Interviewer: What stands out at this site?

Designer: A histidine at the end of a strand, just after an aspartate and a tyrosine. The target is a bacterial YhcH/YjgK/YiaL family protein, and the binder is a nanobody, numbered sequentially along its chain. Every structure and outcome here comes from prediction, with nothing measured experimentally.

Interviewer: The target sequence is: MIIDKLKNASFYYGISEKIATALKYLEKTDLSEFQNGKYEIEGDDIFVIVQDYHTKPVSEGKFEAHRKYIDIQYIIKGVEKMGYTYVHNLKPSTEYDEEKDIIFLEGDGDFVTVEKGFFTIFATEDAHMPGIESKTSEYVKKAVVKIKV

Our starting baseline is: QVQLVESGGGLVQAGDSLRLACAASGITLNDYVTGWFRQAPGKEREYIARIRRKSDYAYYADSVKGRYTISRDNAKNTAYLQMNSLKPEDTANYYCAADDYGYYGGYEGFYKYWGQGTQVTVSS

This is the structural model for those sequences.
Amino acid sequence: MIIDKLKNASFYYGISEKIATALKYLEKTDLSEFQNGKYEIEGDDIFVIVQDYHTKPVSEGKFEAHRKYIDIQYIIKGVEKMGYTYVHNLKPSTEYDEEKDIIFLEGDGDFVTVEKGFFTIFATEDAHMPGIESKTSEYVKKAVVKIKV
Amino acid sequence: QVQLVESGGGLVQAGDSLRLACAASGITLNDYVTGWFRQAPGKEREYIARIRRKSDYAYYADSVKGRYTISRDNAKNTAYLQMNSLKPEDTANYYCAADDYGYYGGYEGFYKYWGQGTQVTVSS
């Protein structure tokens, strides 16, 4: 699990060529005016989902994990808390959905505050609970770059 | 068993209005984010609008902002899409969708329940 400012993204280019491509896309693209939806960077290997919502109480949150894709989650506007733990510390609450590349899990984790201009990287063993309110429910605009493993 | 059933589609003239309905059974829509999507022939499905669970707050795609209004009637367990000032470009199959997680916004890939769609055709 990684969290940093986008201006420090070059520290992480060495992880993989696909991660470097994704971070460079975020650095050069003004996503603040993008409509919600899916945008391809390199076909299905690298794409971005632009979305918005209001943050919610932790009691309404769900831990999730992915098996086919790594997440880079970039906060365009607002602030949220994201839960994190090693996926095997949790008990699955659903079966893995092959089509949506998602499994939901129950248990405890640690929370970090992620604000405008910050990104997180969640690998396939990083269970995460995004969209959690920091103090009160707030509007968030986010980009999620999906990187095929 | 969860069902979402769209209705109210049809053939109309440019400039007309239509109201689509999405009647739900097997879930209480007020506990779900309800969204509308459309698919024109040969194109990918496009996000249009959604309404928050337990709230009247709504989100709209820029292509329909100011012309479309989403609403929910909890007594009838039904969501509506009011479409005004219709254009030929609005011709599409319109789908209702619902999701209880509410996190994923306008991204169709994570909506759990889908209707079968209702066709709207706008002639010039």
């Amino acid at each position: 699990m990684i969290i940093d400012k986008l201006k420090n993204a070059s520290f992480y280019y060495g992880i993989s060529e696909k991660i470097a491509t994704a971070l460079k896309y975020l650095e050069k693209t003004d996503l603040s005016e993008f409509q919600n939806g899916k945008y391809e960077i390199e076909g299905d290997d690298i794409f971005v989902i632009v979305q918005d919502y209001h943050t919610k109480p932790v009691s309404e949150g769900k831990f999730e994990a992915h098996r086919k894709y790594i997440d880079i989650q970039y906060i365009i506007k607002g602030v949220e808390k994201m839960g994190y733990t090693y996926v095997h510390n949790l008990k699955p609450s659903t079966e893995y959905d092959e089509e949506k590349d998602i499994i939901f899990l129950e248990g405890d984790g640690d929370f970090v505050t992620v604000e405008k201009g910050f990104f997180t990287i969640f690998a396939t063993e990083d269970a995460h609970m995004p969209g959690i309110e920091s103090k009160t429910s707030e509007y968030v605009k986010k980009a999620v770059v999906k990187i095929k493993v | 068993q969860v069902q979402l059933v769209e209705s109210g589609g049809g053939l109309v003239q440019a400039g007309d209005s239509l109201r689509l309905a999405c009647a739900a059974s097997g879930i209480t829509l007020n506990d779900y984010v309800t969204g509308w999507f459309r698919q024109a022939p040969g194109k990918e499905r496009e996000y249009i609008a959604r309404i928050r669970r337990k709230s009247d707050y709504a989100y709209y795609a820029d292509s329909v902002k100011g012309r479309y209004t989403i609403s929910r009637d909890n007594a009838k367990n039904t969501a509506y899409l009011q479409m005004n000032s219709l254009k030929p470009e609005d011709t599409a199959n319109y789908y209702c969708a619902a999701d209880d997680y509410g996190y994923y916004g306008g991204y169709e890939g994570f909506y759990k329940y889908w209707g079968q769609g209702t066709q709207v055709t706008v002639s010039s």

The first candidate is Y101→K + Y104→N in CDR3. Y101 rests against target K62 and F104, and Y104 hydrogen-bonds to target E64. Does predicted binding improve?

Designer: No, it declines sharply, and the model cannot place the binder with confidence. One or both rings probably help seat the loop.

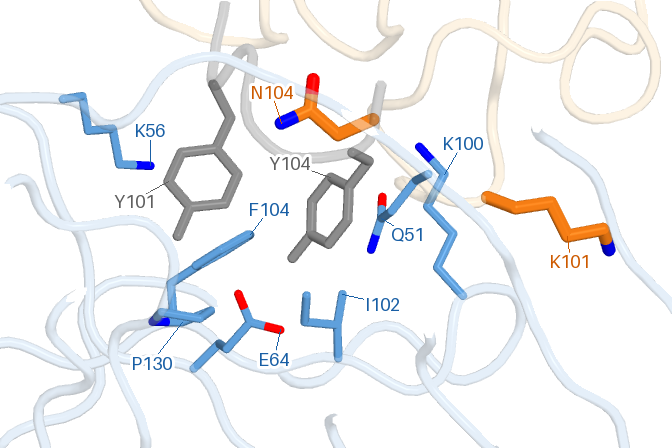
Y101→K + Y104→N near target E64 and F104, with old side chains gray, new ones orange and target residues blue. These views use one predicted model apiece and draw its polar contacts as dashes; a bond that most other predictions lack is treated as absent in the text.

Interviewer: Take R50→M + Y103→L. In CDR2, R50 forms a salt bridge and a backbone hydrogen bond with target D52. In CDR3, Y103 lies against target Y53, P130 and G131 and hydrogen-bonds to K142. How is modelled binding affected?

Designer: Very negatively, leaving no reliable pose. Methionine cannot pair with aspartate, a plausible cause, though both substitutions could contribute.

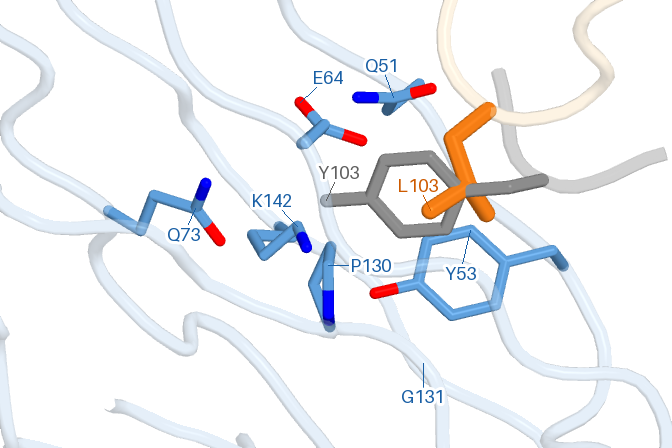
Y103→L near target Y53, P130 and K142.

Interviewer: In CDR2, R52 grazes target H54 and S137, while R53 has no lasting contact. Should R52→E + R53→G keep, gain or lose binding?

Designer: It is likely to gain, and becomes the baseline. E52 hydrogen-bonds to the backbone of H54, while G53 stays unengaged and framework Y47 leaves target N36. The new bond may help, as may shedding positive charge near a lysine-rich surface.

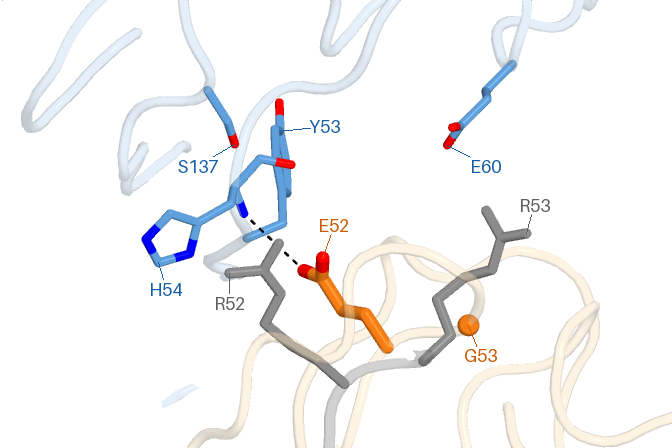
R52→E + R53→G near target H54 and S137.

Interviewer: E52 now has that backbone bond, and CDR3's K112 brushes target K100. Does E52→L + K112→L weaken predicted binding?

Designer: Yes, greatly. L52 only skims H54, L112 has no steady partner, and binder Y59 loses contact with target Y139. Leucine's side chain cannot hydrogen-bond, which may matter at 52.

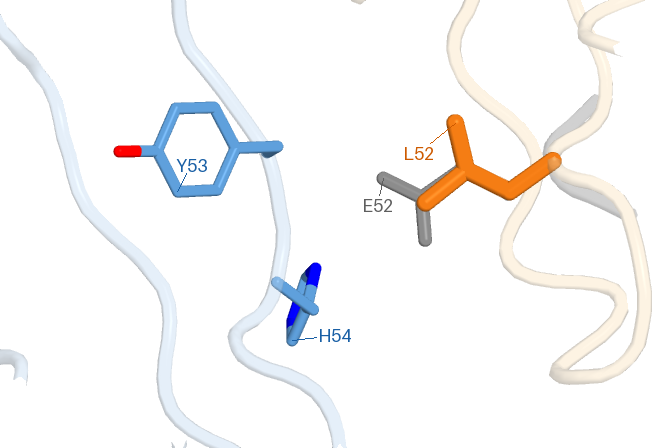
E52→L beside target Y53 and H54.

Interviewer: CDR2's K54 hardly reaches target E60. Estimate whether K54→R improves, impairs or maintains binding.

Designer: It likely maintains it, so the baseline stands. Arginine settles against E60, but exchanging one positive side chain for another apparently adds little.

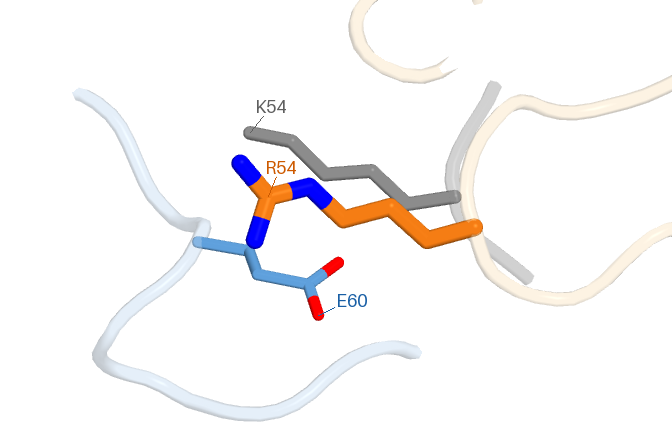
K54→R beside target E60.

Interviewer: CDR2's Y57 leans on target H54, and K112 still brushes target K100. Would swapping the baseline for Y57→F + K112→D improve our hit?

Designer: No, the prediction is a lateral change, and we keep the baseline. F57 preserves the contact, and D112 forms a salt bridge with K100. Water may compete with that pairing and limit its value.

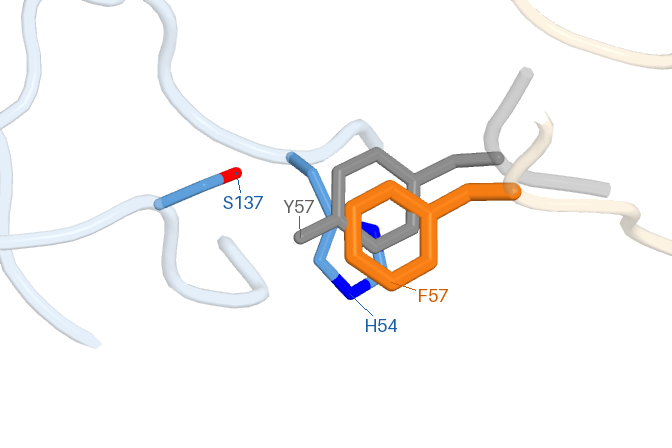
Y57→F near target H54 and S137.

Interviewer: Consider Y103→L + Y107→L in CDR3. Y103 now lies against target Y53 and K56, hydrogen-bonding to K56 and the P130 backbone. Y107 rests on target K38. Is modelled binding improved?

Designer: Yes, and both carry forward. L103 fits against Y53, P130 and G131, and its backbone hydrogen-bonds to target Q51. L107 meets target G37 and I49, while binder F110 leaves I49. Smaller nonpolar side chains may let the loop sit more snugly. This also makes R50→M the likelier cause of the earlier lost pose.

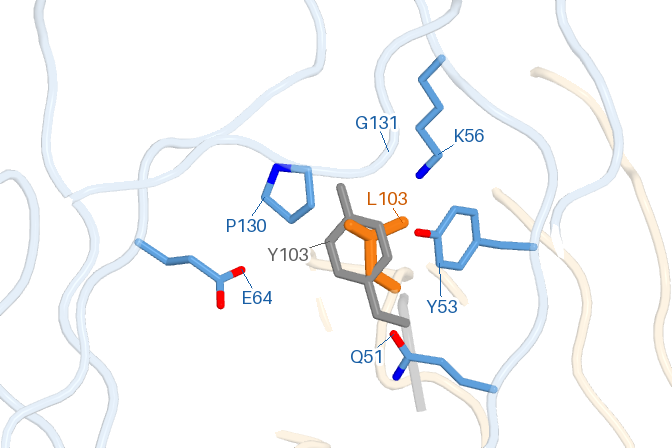
Y103→L near target Q51, Y53 and P130.

Interviewer: Y101 now contacts target K62, E64 and F104, with a hydrogen bond to E64. G109, also in CDR3, grazes target K100. What does Y101→N + G109→P do to predicted binding?

Designer: It lowers it. N101 only skims E64, I102 and F104, and P109 remains marginal. Binder D99 gains a salt bridge to K100 and F110 regains I49, without compensating. The missing ring may be responsible, or proline may constrain the loop.

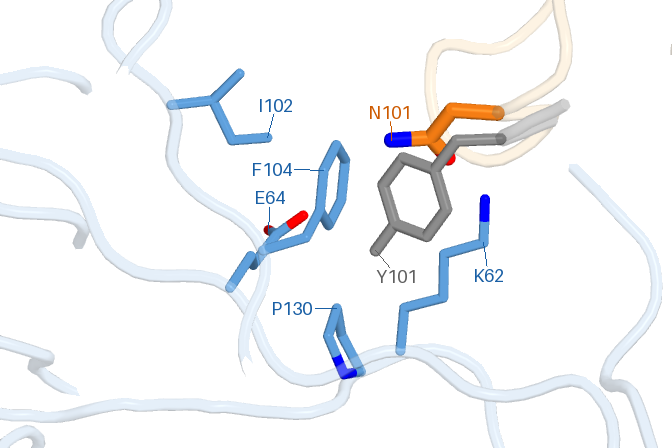
Y101→N near target K62, E64 and F104.

Interviewer: CDR3's D100 has a salt bridge to target K62, next to those Y101 contacts. Is D100→G + Y101→H expected to keep, gain or lose binding?

Designer: It is likely to lose. G100 holds K62 through a backbone hydrogen bond, and H101 retains only F104, although binder K54 picks up target E60. Losing the charge pair, the tyrosine's reach to E64, or both could explain it.

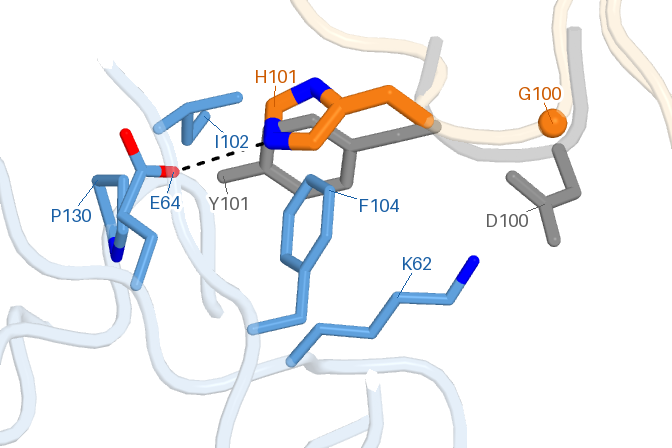
D100→G + Y101→H near target K62, E64 and F104.

Interviewer: In CDR2, Y57 leans on target H54, and Y59 spans D52, Y53 and H54, hydrogen-bonding to the histidine's side chain and backbone. Does Y57→F + Y59→L weaken binding?

Designer: No, predicted binding looks unaffected, and the baseline stays. F57 keeps H54, and L59 contacts H54 and target Y139. Binder E52 now presses against H54 and hydrogen-bonds to it, perhaps covering for the lost hydroxyl.

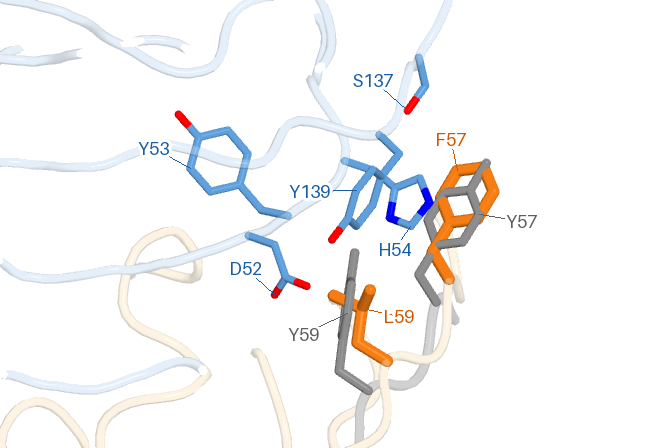
Y57→F + Y59→L near target H54 and Y139.

Interviewer: G106 in CDR3 has no lasting target contact. What is your estimate for G106→A?

Designer: It likely improves binding, and joins the baseline. The added methyl group rests on target N36. It probably fills a small gap, and may also steady the loop.

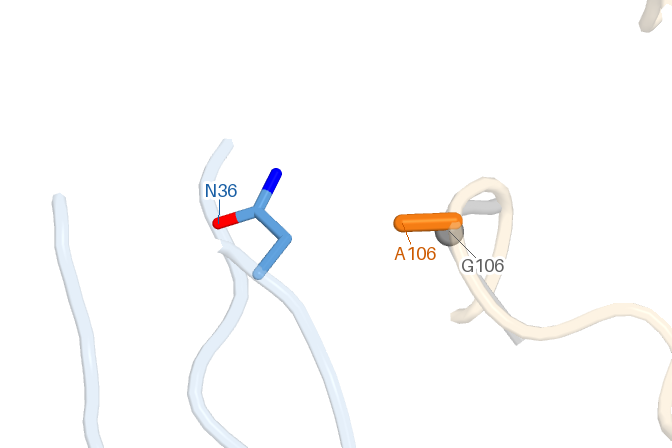
G106→A beside target N36.

Interviewer: E52 now only brushes target Y53, H54 and K56. L103 contacts target Y53 and P130, with its backbone bonded to Q51. Would E52→L + L103→N be a better hit?

Designer: No, it is a large predicted setback. L52 skims H54, while N103 keeps Q51 and Y53 but loses P130. An amide probably suits those rings poorly. Both candidates with L52 fare badly, though neither isolates it and E52's light contacts explain little here.

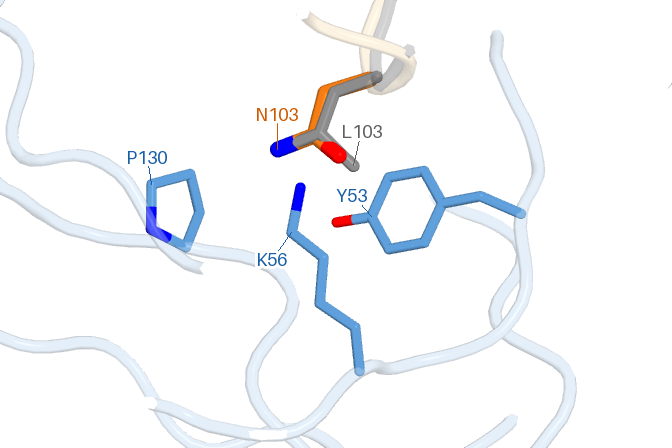
L103→N near target Y53 and P130.

Interviewer: With Y57 on target H54 and L103 on Y53 and P130, does Y57→F + L103→G improve modelled binding?

Designer: No, it declines. F57 holds its contact, but G103 leaves both rings and hardly reaches Q51. Binder Y104 also loses its hydrogen bond to target E64, suggesting that leucine helps position its neighbour.

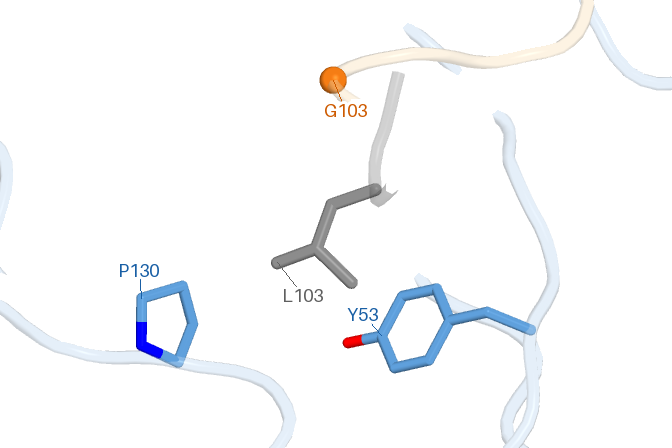
L103→G near target Y53 and P130.

Interviewer: How does L103→T alone affect the prediction, starting from those same contacts with target Q51, Y53 and P130?

Designer: Negatively. T103 merely grazes Q51 and E64. Binder Y104 trades its E64 bond for contact with target I49 and Q51, and the salt bridge from binder D100 to target K62 disappears. Threonine seems too short and polar to anchor the loop.

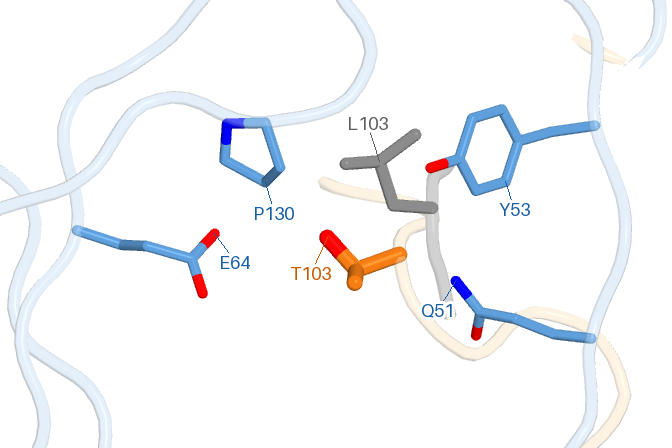
L103→T near target Q51, Y53, E64 and P130.

Interviewer: Y59 still spans target D52 to H54 and hydrogen-bonds to H54. Should Y59→H keep, gain or lose binding?

Designer: It is likely to lose. H59 contacts target N36 instead, and binder F110 loses a backbone bond to target K100. Binder E52, K54 and S55 gain contacts with Y53, E60 and H54 respectively, but not enough. Since leucine is tolerated alongside F57, staying against H54 may matter more than having a ring.

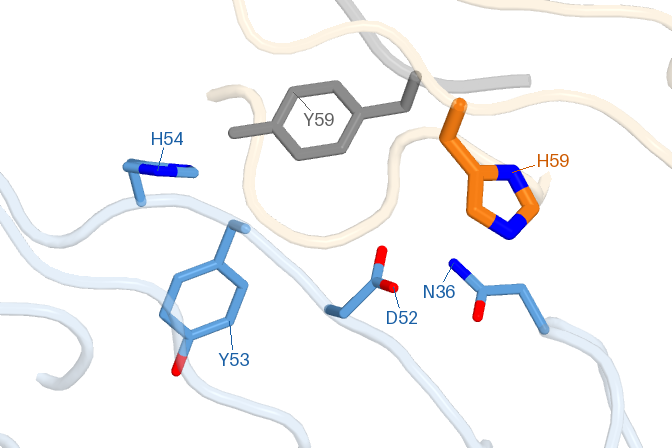
Y59→H near target N36, D52, Y53 and H54.

Interviewer: R50 holds target D52 by charge and through its backbone, and L103 sits at Q51, Y53 and P130. Does R50→K + L103→T weaken predicted binding?

Designer: Yes, severely. K50 keeps the backbone bond but loses the salt bridge, and T103 has no stable contact. The drop exceeds that of L103→T alone, suggesting that arginine's broad, forked tip matters beyond its charge.

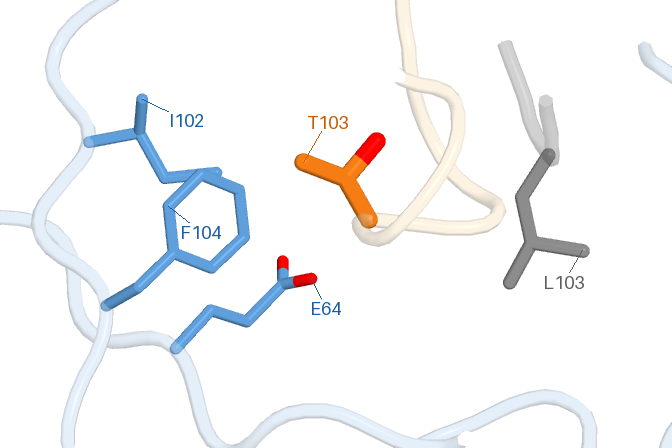
L103→T near target E64, I102 and F104, with the old binder overlaid on the new pose.

Interviewer: CDR3's Y111 only brushes target K100. Estimate the effect of Y111→R.

Designer: It likely impairs binding heavily. R111 lies against K100 and the pose shifts. Binder Y59 loses target D52, framework D62 loses target Q35, and binder D100 loses its salt bridge to K62. Like charges may repel, or the tyrosine may be supporting the loop's shape.

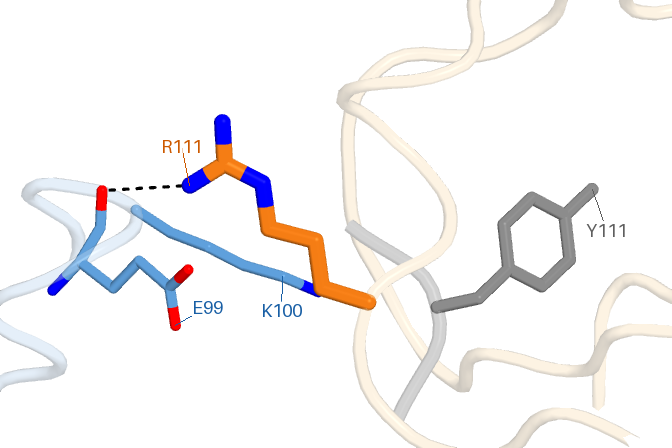
Y111→R near target E99 and K100.

Interviewer: Y57 rests on target H54. Would Y57→F by itself improve our hit?

Designer: No, it is predicted to be a lateral move, so tyrosine stays. F57 makes the same contact, implying that the hydroxyl is dispensable.

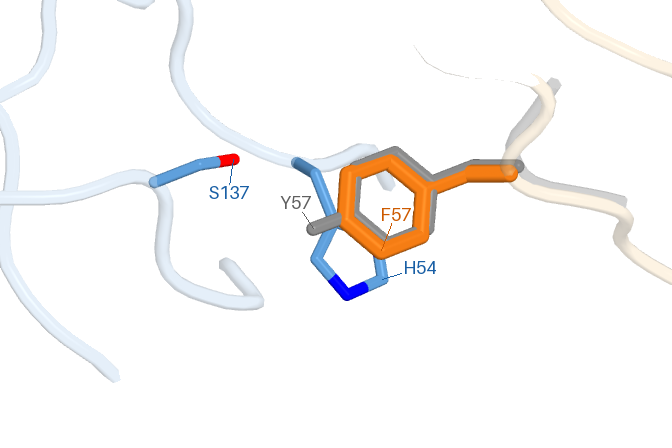
Y57→F alone, near target H54 and S137.

Interviewer: Which design comes out best overall?

Designer: The one carrying R52→E + R53→G + Y103→L + G106→A + Y107→L. Its predicted binding is far better than the start's, with a confidently modelled interface.

Its sequence is: QVQLVESGGGLVQAGDSLRLACAASGITLNDYVTGWFRQAPGKEREYIARIEGKSDYAYYADSVKGRYTISRDNAKNTAYLQMNSLKPEDTANYYCAADDYGLYGALEGFYKYWGQGTQVTVSS

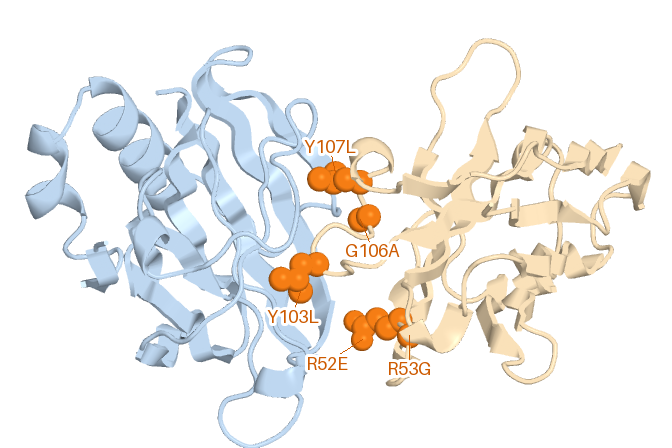
The whole final complex, with the target pale blue, the binder pale orange and side chains that differ from the start as orange spheres.

Interviewer: So what does this target want from a binder?

Designer: Along the target strand from Q51 to H54, the predictions favor arginine at binder position 50 to hold D52, a ring at 57 against H54, and tyrosine at 59, where leucine is also tolerated with F57. They favor E52 with G53, a benefit seen only as a pair.

In CDR3, they favor leucine at 103 against target Y53 and P130, alanine at 106 against N36, and leucine at 107 against G37 and I49, though 107 only changes together with 103. The best design also keeps D100 paired with target K62, Y101 on F104, and both Y101 and Y104 bonded to E64.

The predictions disfavor glycine or small polar residues at 103, histidine at 59 and arginine at 111. Combined substitutions also argue for caution about replacing R50 or Y101, or putting leucine at 52. Extra contacts with target E60 or K100 bring no evident gain, so preserving the main anchors looks more valuable than adding charge pairs around them.